# Nanobody replacements against UPF0235 protein CMO55_04330

The target is the bacterial UPF0235 protein CMO55_04330: MKRIEVKVKPNARESSLTQGEDGNWVARLKSPPVDGKANRELIALVAKKFGVAKRQIVIRIGAGSRLKQIQILD

The starting binder is a nanobody, numbered sequentially along its chain: QVQLVESGGGSVQAGGSLRLSCAASGSTFIIIDAGWFRQAPGKEREGVAALSTLDGKTYYADSVKGRFTVSLDNAKNTVYLQMNSLKPEDTALYYCAAGVNWSDSPDIEERMNYWGQGTQVTVSA

This is the structural model for those sequences.
């Protein structure tokens, strides 16, 4: 099981998942944060970045609404 | 530790309404699929209503279509079942269930990872 922490920036102009200089992940999502579209977009970005199936991804609530902990199951 | 806790059950006369709630206590997971199941004495558990947050699609058993509405408030991690025009045949123990993984399964029960203890709904003639 791999775990990453992702800072989510909703309502962005572009859809992207990038790793900053500090090693932390930032997800820019076009979707608003209040419906399942944002979660769908985040799952798709993580699955593509790490080359895994979408079913392997579980989103957990982190220390605040903008921080998500992502579990990538084996 | 994740626990689903149902509330809103009780006794009502036929034609009445009840609203069931299910809260994910202690949960840190974001719910992907949510559903309600029921089991009457001597019968197998059956799916009543479910929804997927990924595509917004809903499922309803034929026996409850037009009378029941399932919803999810992800901000509160709370699942609801609005039950209108209740019939004695709706009498059952109602279970909340939640799934936290993306699933393409057409079987709504297979999408669920967590289950509540159940809340009793009794409808008198």
């Amino acid at each position: 099981m791999k775990r990453i922490e992702v800072k989510v920036k909703p309502n962005a102009r572009e859809s992207s998942l990038t790793q900053g200089e500090d090693g932390n992940w930032v997800a820019r999502l076009k979707s608003p944060p209040v419906d399942g579209k944002a979660n769908r977009e985040l799952i798709a970005l993580v699955a593509k970045k790490f080359g895994v199936a979408k079913r392997q991804i579980v989103i957990r609530i982190g220390a605040g609404s903008r921080l998500k902990q992502i579990q990538i199951l084996d | 530790q994740v626990q689903l806790v149902e509330s809103g059950g009780g006794s009502v006369q036929a034609g009445g309404s009840l609203r069931l709630s299910c809260a994910a206590s202690g949960s840190t997971f974001i719910i992907i699929d949510a559903g309600w199941f029921r089991q009457a004495p001597g019968k197998e558990r059956e799916g009543v209503a479910a929804l997927s947050t990924l595509d917004g699609k809903t499922y309803y058993a034929d026996s409850v279509k037009g009378r029941f509405t399932v919803s999810l408030d992800n901000a509160k991690n709370t699942v609801y079942l609005q039950m209108n025009s209740l019939k004695p045949e709706d009498t059952a123990l109602y279970y909340c269930a939640a799934g936290v993984n993306w699933s393409d399964s057409p079987d709504i029960e297979e999408r669920m990872n967590y289950w509540g203890q159940g809340t009793q709904v009794t409808v008198s003639a």

Every structure and outcome here is a computer prediction, and none has been measured in the lab.

Trial 1. N101R, in the binder's CDR3, ranks better than the starting design. With asparagine, the model cannot place the nanobody reliably. With arginine it can, and the new side chain lies against the target's R55, V58 and L73. Its long hydrocarbon stem probably supplies packing that asparagine is too short to offer. This variant becomes the best design so far.

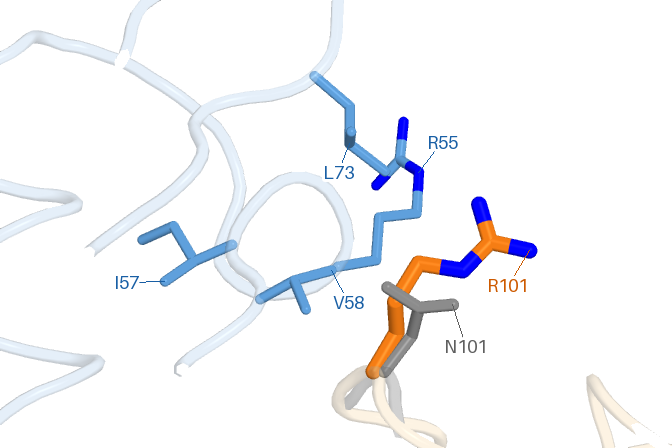
N101R with target residues R55, I57, V58 and L73; in all close-ups the old side chain is gray, the new one orange and the target's residues blue. The close-ups each come from a single predicted structure, whose polar contacts are dashed; the text goes by what most predictions agree on, which may be fewer bonds.

Trial 2. S27V, in CDR1, leaves predicted binding about the same. Serine only grazes the target's R60, while valine rests against it. The added contact seems to count for little, and S27 stays.

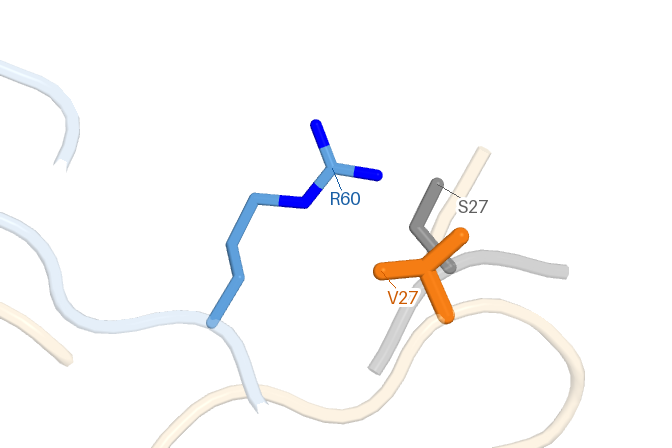
S27V beside the target's R60.

Trial 3. F29Y, also in CDR1, ranks about level with the best design so far. Phenylalanine brushes the target's I59 and R60, whereas tyrosine settles against V58 and R60, and the binder's S27 gains a hydrogen bond to R60. In CDR3, however, V100 loses its packing with the target's V58, and R101 with R55. The gains and losses may cancel, and tyrosine is not kept.

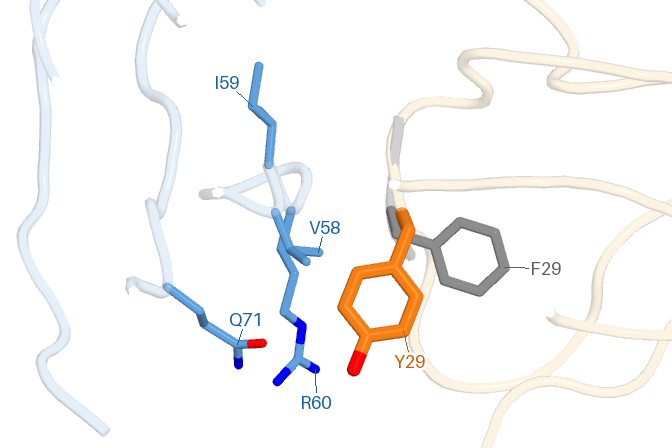
F29Y with the target's V58, I59, R60 and Q71.

Trial 4. S27R is predicted to bind more weakly. Serine's faint contact with the target's R60 gives way to an equally faint one with I61. The contacts explain little, though a positive charge may be unwelcome so near R60. The binder keeps S27.

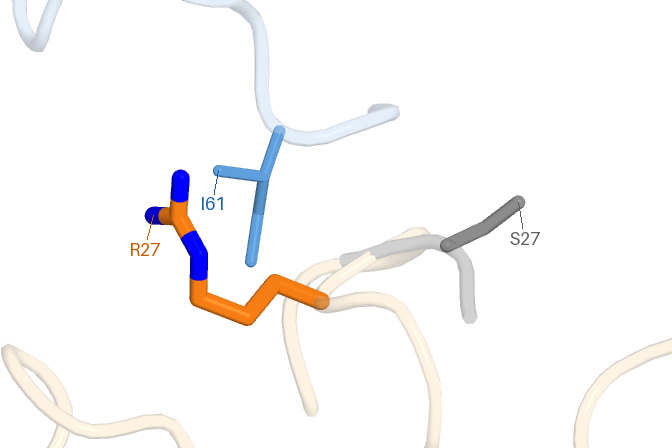
S27R near the target's I61, with the old binder laid onto the new pose.

Trial 5. T28L, in CDR1, makes no appreciable difference to the ranking. Threonine hydrogen-bonds to the backbone of the target's I61, and leucine bonds there through its own backbone. Since a main-chain bond needs no hydroxyl group, threonine's side chain may be dispensable. With nothing gained, T28 remains.

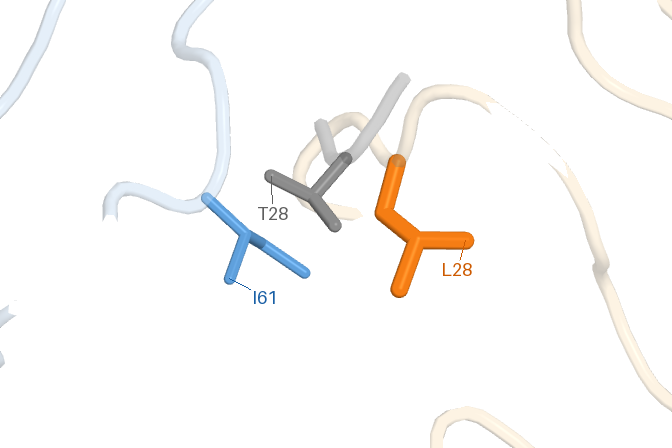
T28L next to the target's I61.

Trial 6. T53Y, in CDR2, is computed to be unfavorable. Threonine sits just within reach of G36, in a target helix, and with tyrosine the complex no longer has a dependable predicted arrangement. A large ring may not fit so close to the helix. The replacement is dropped.

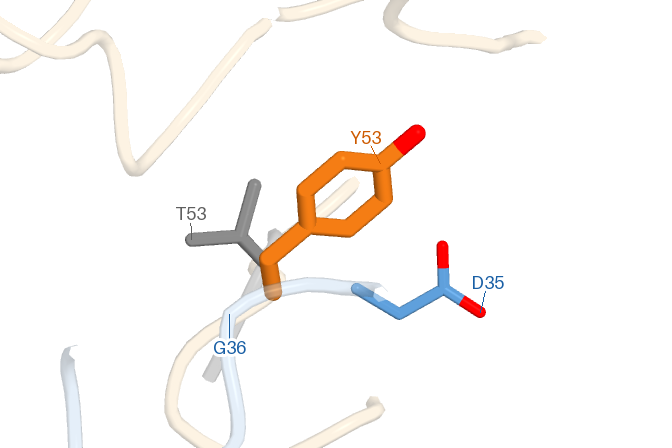
T53Y with the target's D35 and G36.

Trial 7. L54I, in CDR2, ranks worse. Leucine both leans on the target's R40 and makes a backbone hydrogen bond to it. Isoleucine keeps the bond but loses the packing, and the binder's R101 also loses its packing with the target's R55. Branching closer to the backbone probably gives the side chain the wrong shape to lie along R40, so leucine stays.

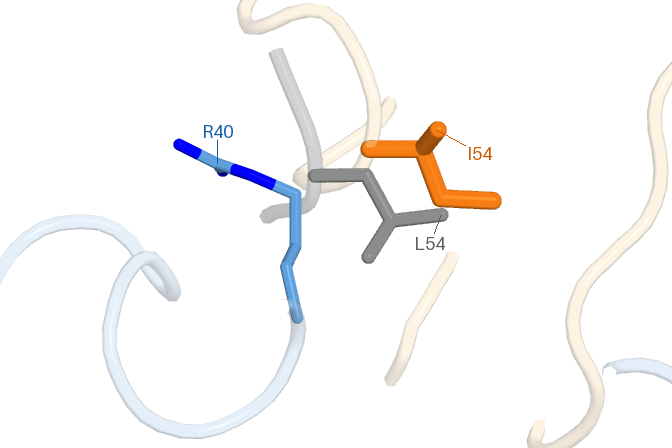
L54I beside the target's R40.

Trial 8. F29V is predicted to bind more tightly. Where phenylalanine only skims the target's I59 and R60, valine nestles against R60. Tyrosine reached R60 too, without benefit, so that contact is unlikely to be the whole reason. Valine is compact and favors an extended backbone, which may help CDR1 line up with the target's strand. F29V joins N101R in the best design so far.

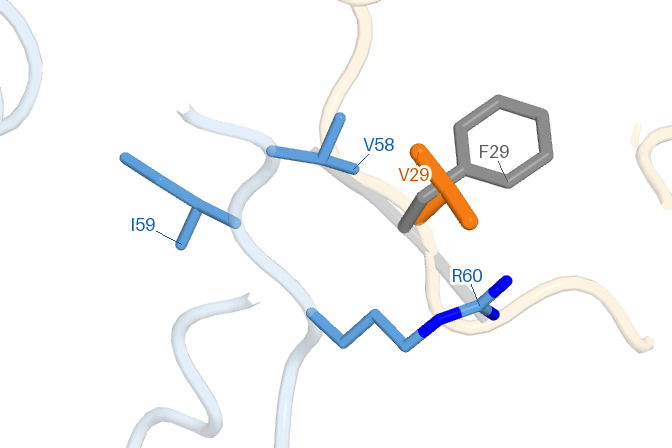
F29V with the target's V58, I59 and R60.

Trial 9. With D55G, in CDR2, the design is predicted to bind worse. Aspartate and glycine are both only marginally in contact with the target's R40, and the binder's L54 even gains packing against the target's N39. These contacts do not explain the decline, although glycine may make the loop too flexible. D55 is retained.

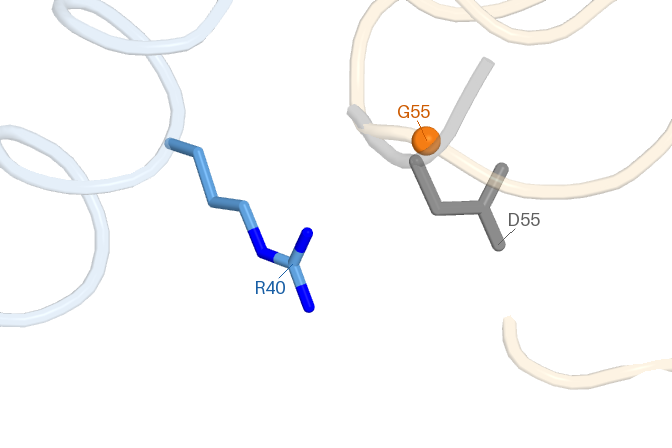
D55G near the target's R40.

Trial 10. I32L, in CDR1, is computed to be favorable. Isoleucine hardly reaches I43 on the target's helix, but leucine fits against it. The two are the same size, so the likely advantage is shape: leucine branches farther from the backbone and carries its bulk out to this hydrophobic partner. The best design so far now has N101R, F29V and I32L.

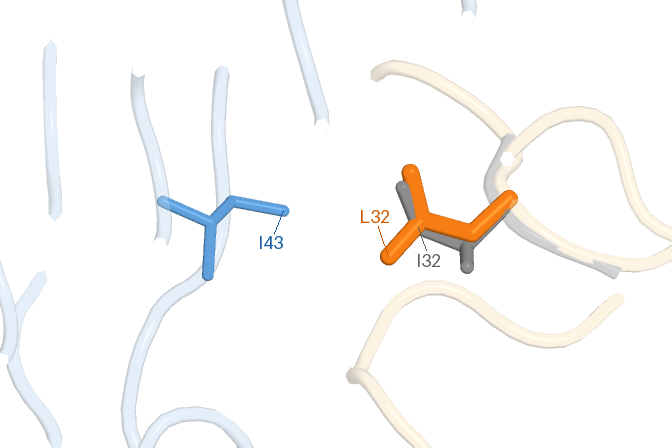
I32L beside the target's I43.

Trial 11. I30L, in CDR1, ranks worse. Isoleucine sits against the target's N39, I59, I61 and K68 while forming a main-chain hydrogen bond with I59. Leucine keeps that bond and the packing with N39 and I59, but loses I61 and K68. A new hydrogen bond from the binder's S27 to the target's R60 does not make up the difference. This spot seems to suit isoleucine's shape, and I30 stays.

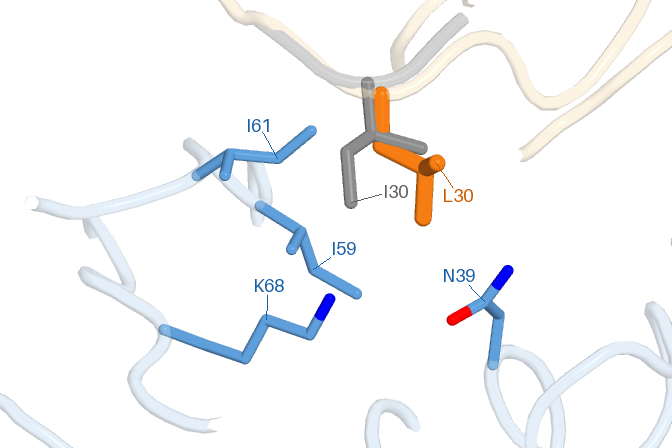
I30L among the target's N39, I59, I61 and K68.

Trial 12. I30E is predicted to bind more weakly than the best design so far. Glutamate preserves the main-chain bond to the target's I59 and the packing with I59 and I61. It loses N39 and exchanges packing against K68 for a salt bridge. That charge pair probably cannot repay the cost of placing a carboxylate beside hydrophobic residues, and the replacement is set aside.

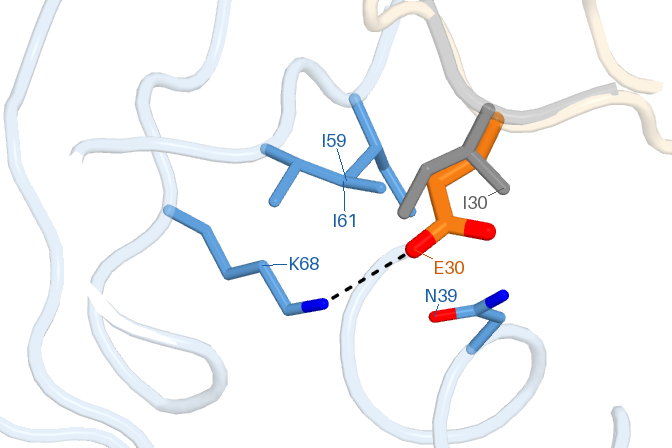
I30E with the target's N39, I59, I61 and K68.

Trial 13. L32A ranks far worse. Leucine rests against the target's I43, and with alanine the model finds no trustworthy placement for the binder. A lone methyl group is presumably too short to reach. Together with the isoleucine result, this suggests that a close hydrophobic fit here helps anchor the interface, so L32 remains.

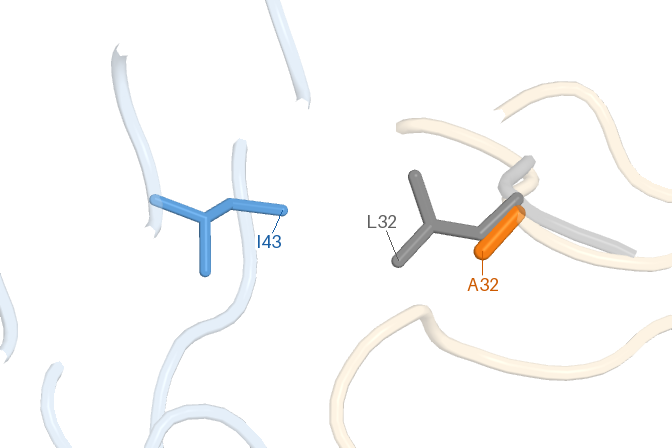
L32A and the target's I43, with the variant laid onto the earlier design's pose.

Trial 14. W102D, in CDR3, is computed to be unfavorable. Tryptophan spans the target's R40, I43 and K54. Aspartate retains only K54 and adds a main-chain hydrogen bond with the target's R55. Elsewhere, the binder's R101 gains packing with the target's L73, while I30 loses it with N39. Even among positive residues, a broad ring seems more useful than a small negative group. W102 is kept.

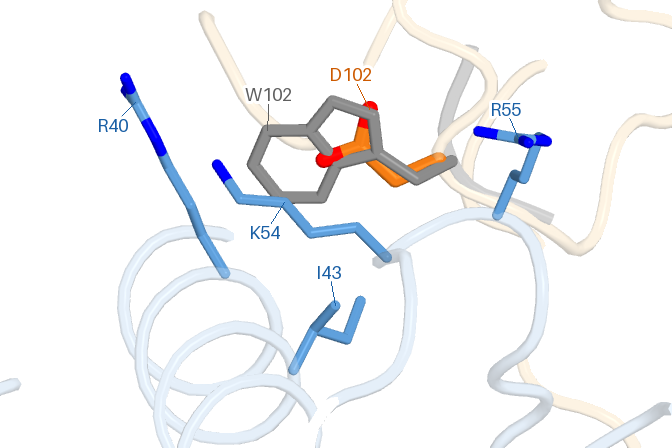
W102D with the target's R40, I43, K54 and R55.

Trial 15. R101D is predicted to bind far more weakly. In the best design so far, arginine lies along the target's R55 and V58, and with aspartate the binder's position becomes uncertain. A negative charge might look like a match for R55, but aspartate is short, like the original asparagine, and probably cannot supply the packing. Arginine stays.

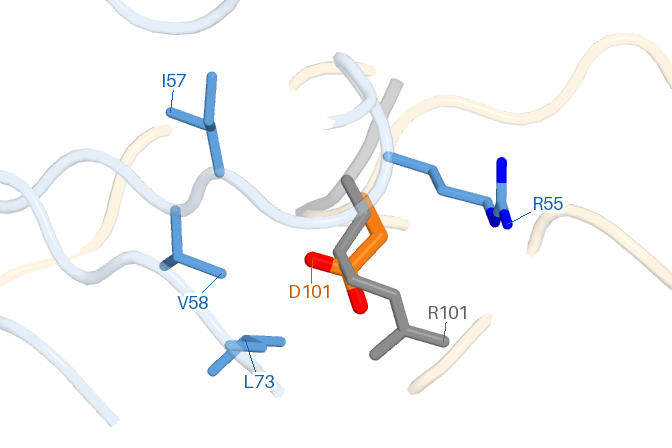
R101D with the target's R55, I57, V58 and L73, the variant laid onto the earlier design's pose.

Trial 16. V100F, in CDR3, ranks worse. Valine lightly touches the target's I57 and V58, and phenylalanine presses more fully against V58. However, the binder's I30 loses its packing with the target's N39, and R101 with R55. The ring may win its own contact by nudging more useful ones apart, so V100 is retained.

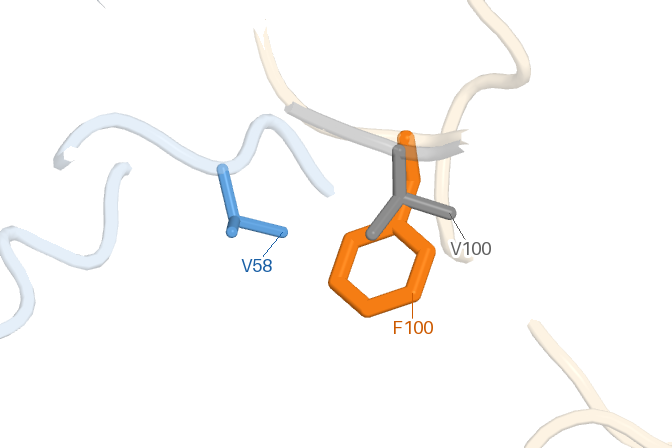
V100F beside the target's V58.

Trial 17. D55S leaves the predicted binding essentially unchanged. Aspartate is at the fringe of the target's R40, and serine makes no lasting contact with the target. The negative charge therefore appears unnecessary, which fits the idea that glycine's problem was flexibility. The design keeps D55.

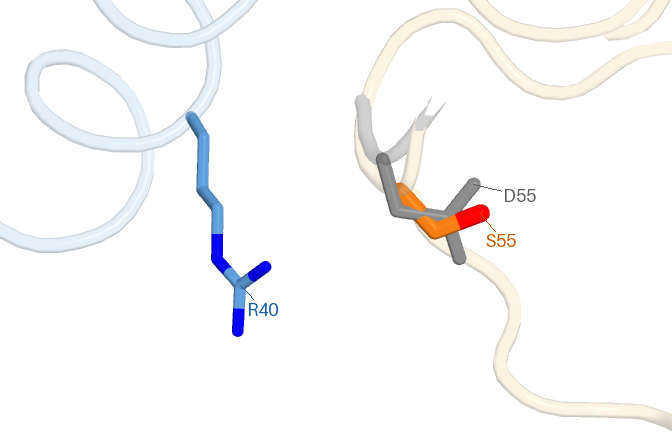
D55S near the target's R40.

Trial 18. I30K is predicted to bind much worse. Isoleucine fills the space among the target's N39, I59, I61 and K68, while lysine leaves the model unable to settle on a binding arrangement. It would bring a charge into a partly hydrophobic site, and one that repels K68, which may be why it fares worse than glutamate. I30 is kept.

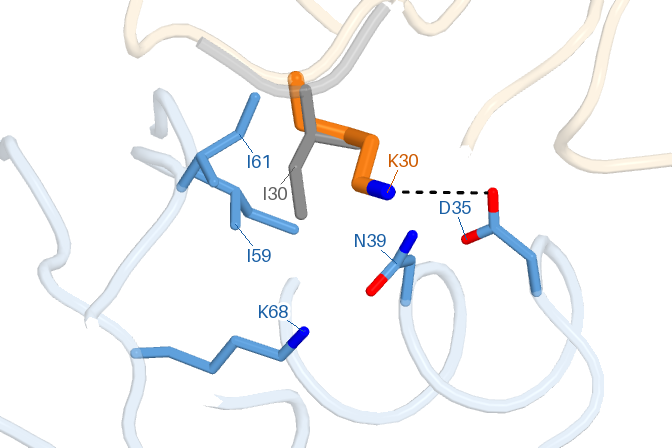
I30K with the target's D35, N39, I59, I61 and K68.

Trial 19. R101P ranks far below the best design so far. Arginine reaches across the target's R55 and V58, but with proline no reliable complex emerges. Proline lacks that reach, as asparagine and aspartate do, and its rigid ring may also distort CDR3. The replacement is discarded.

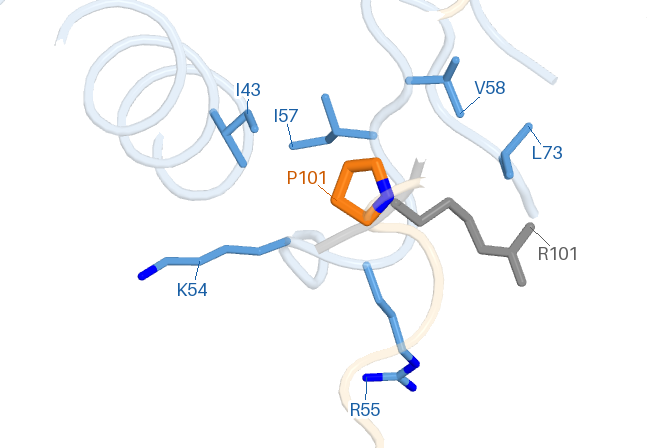
R101P with the target's I43, K54, R55, I57, V58 and L73, the variant laid onto the earlier design's pose.

The best design overall comes from trial 10 and carries F29V, I32L and N101R. It ranks far better than the start, and its predicted interface is moderately confident.

Its sequence is: QVQLVESGGGSVQAGGSLRLSCAASGSTVIILDAGWFRQAPGKEREGVAALSTLDGKTYYADSVKGRFTVSLDNAKNTVYLQMNSLKPEDTALYYCAAGVRWSDSPDIEERMNYWGQGTQVTVSA

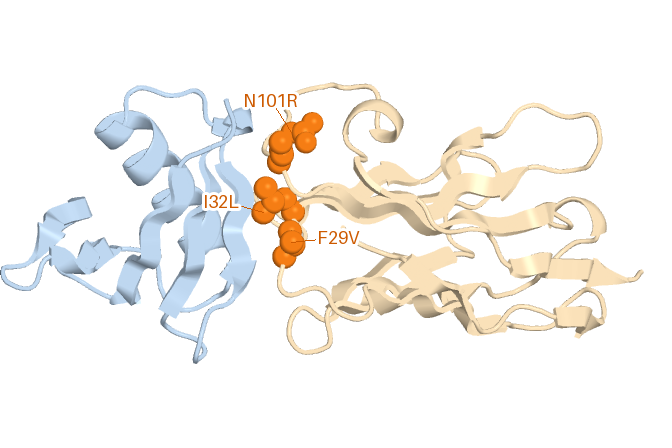
The whole final complex, with the target pale blue, the binder pale orange and the side chains that differ from the start as orange spheres.

For this target, the predictions favor a CDR1 that runs along the strand containing I59, R60 and I61, with main-chain hydrogen bonds from the binder's T28 to I61 and from its I30 to I59. Binder position 29 does best with a compact valine against the target's R60. Position 30 favors isoleucine, which reaches the target's N39, I59, I61 and K68, and position 32 favors leucine against I43.

In CDR2, the predictions prefer leucine at 54, lying along the target's R40. In CDR3, they favor a long arginine at 101 across the target's R55 and V58, and a broad tryptophan at 102 over R40, I43 and K54. The binder's edges are more forgiving, accepting valine at 27, leucine at 28 and serine at 55 with no predicted gain.

The computed outcomes argue against short side chains at binder positions 32, 101 and 102, charge at 30, large rings at 53 and 100, arginine at 27 and glycine at 55. Even exchanging leucine and isoleucine matters at 30, 32 and 54. Although the target's site is rich in arginine and lysine, none of the acidic replacements helps, and the predictions favor side chains whose length and shape fit its surface.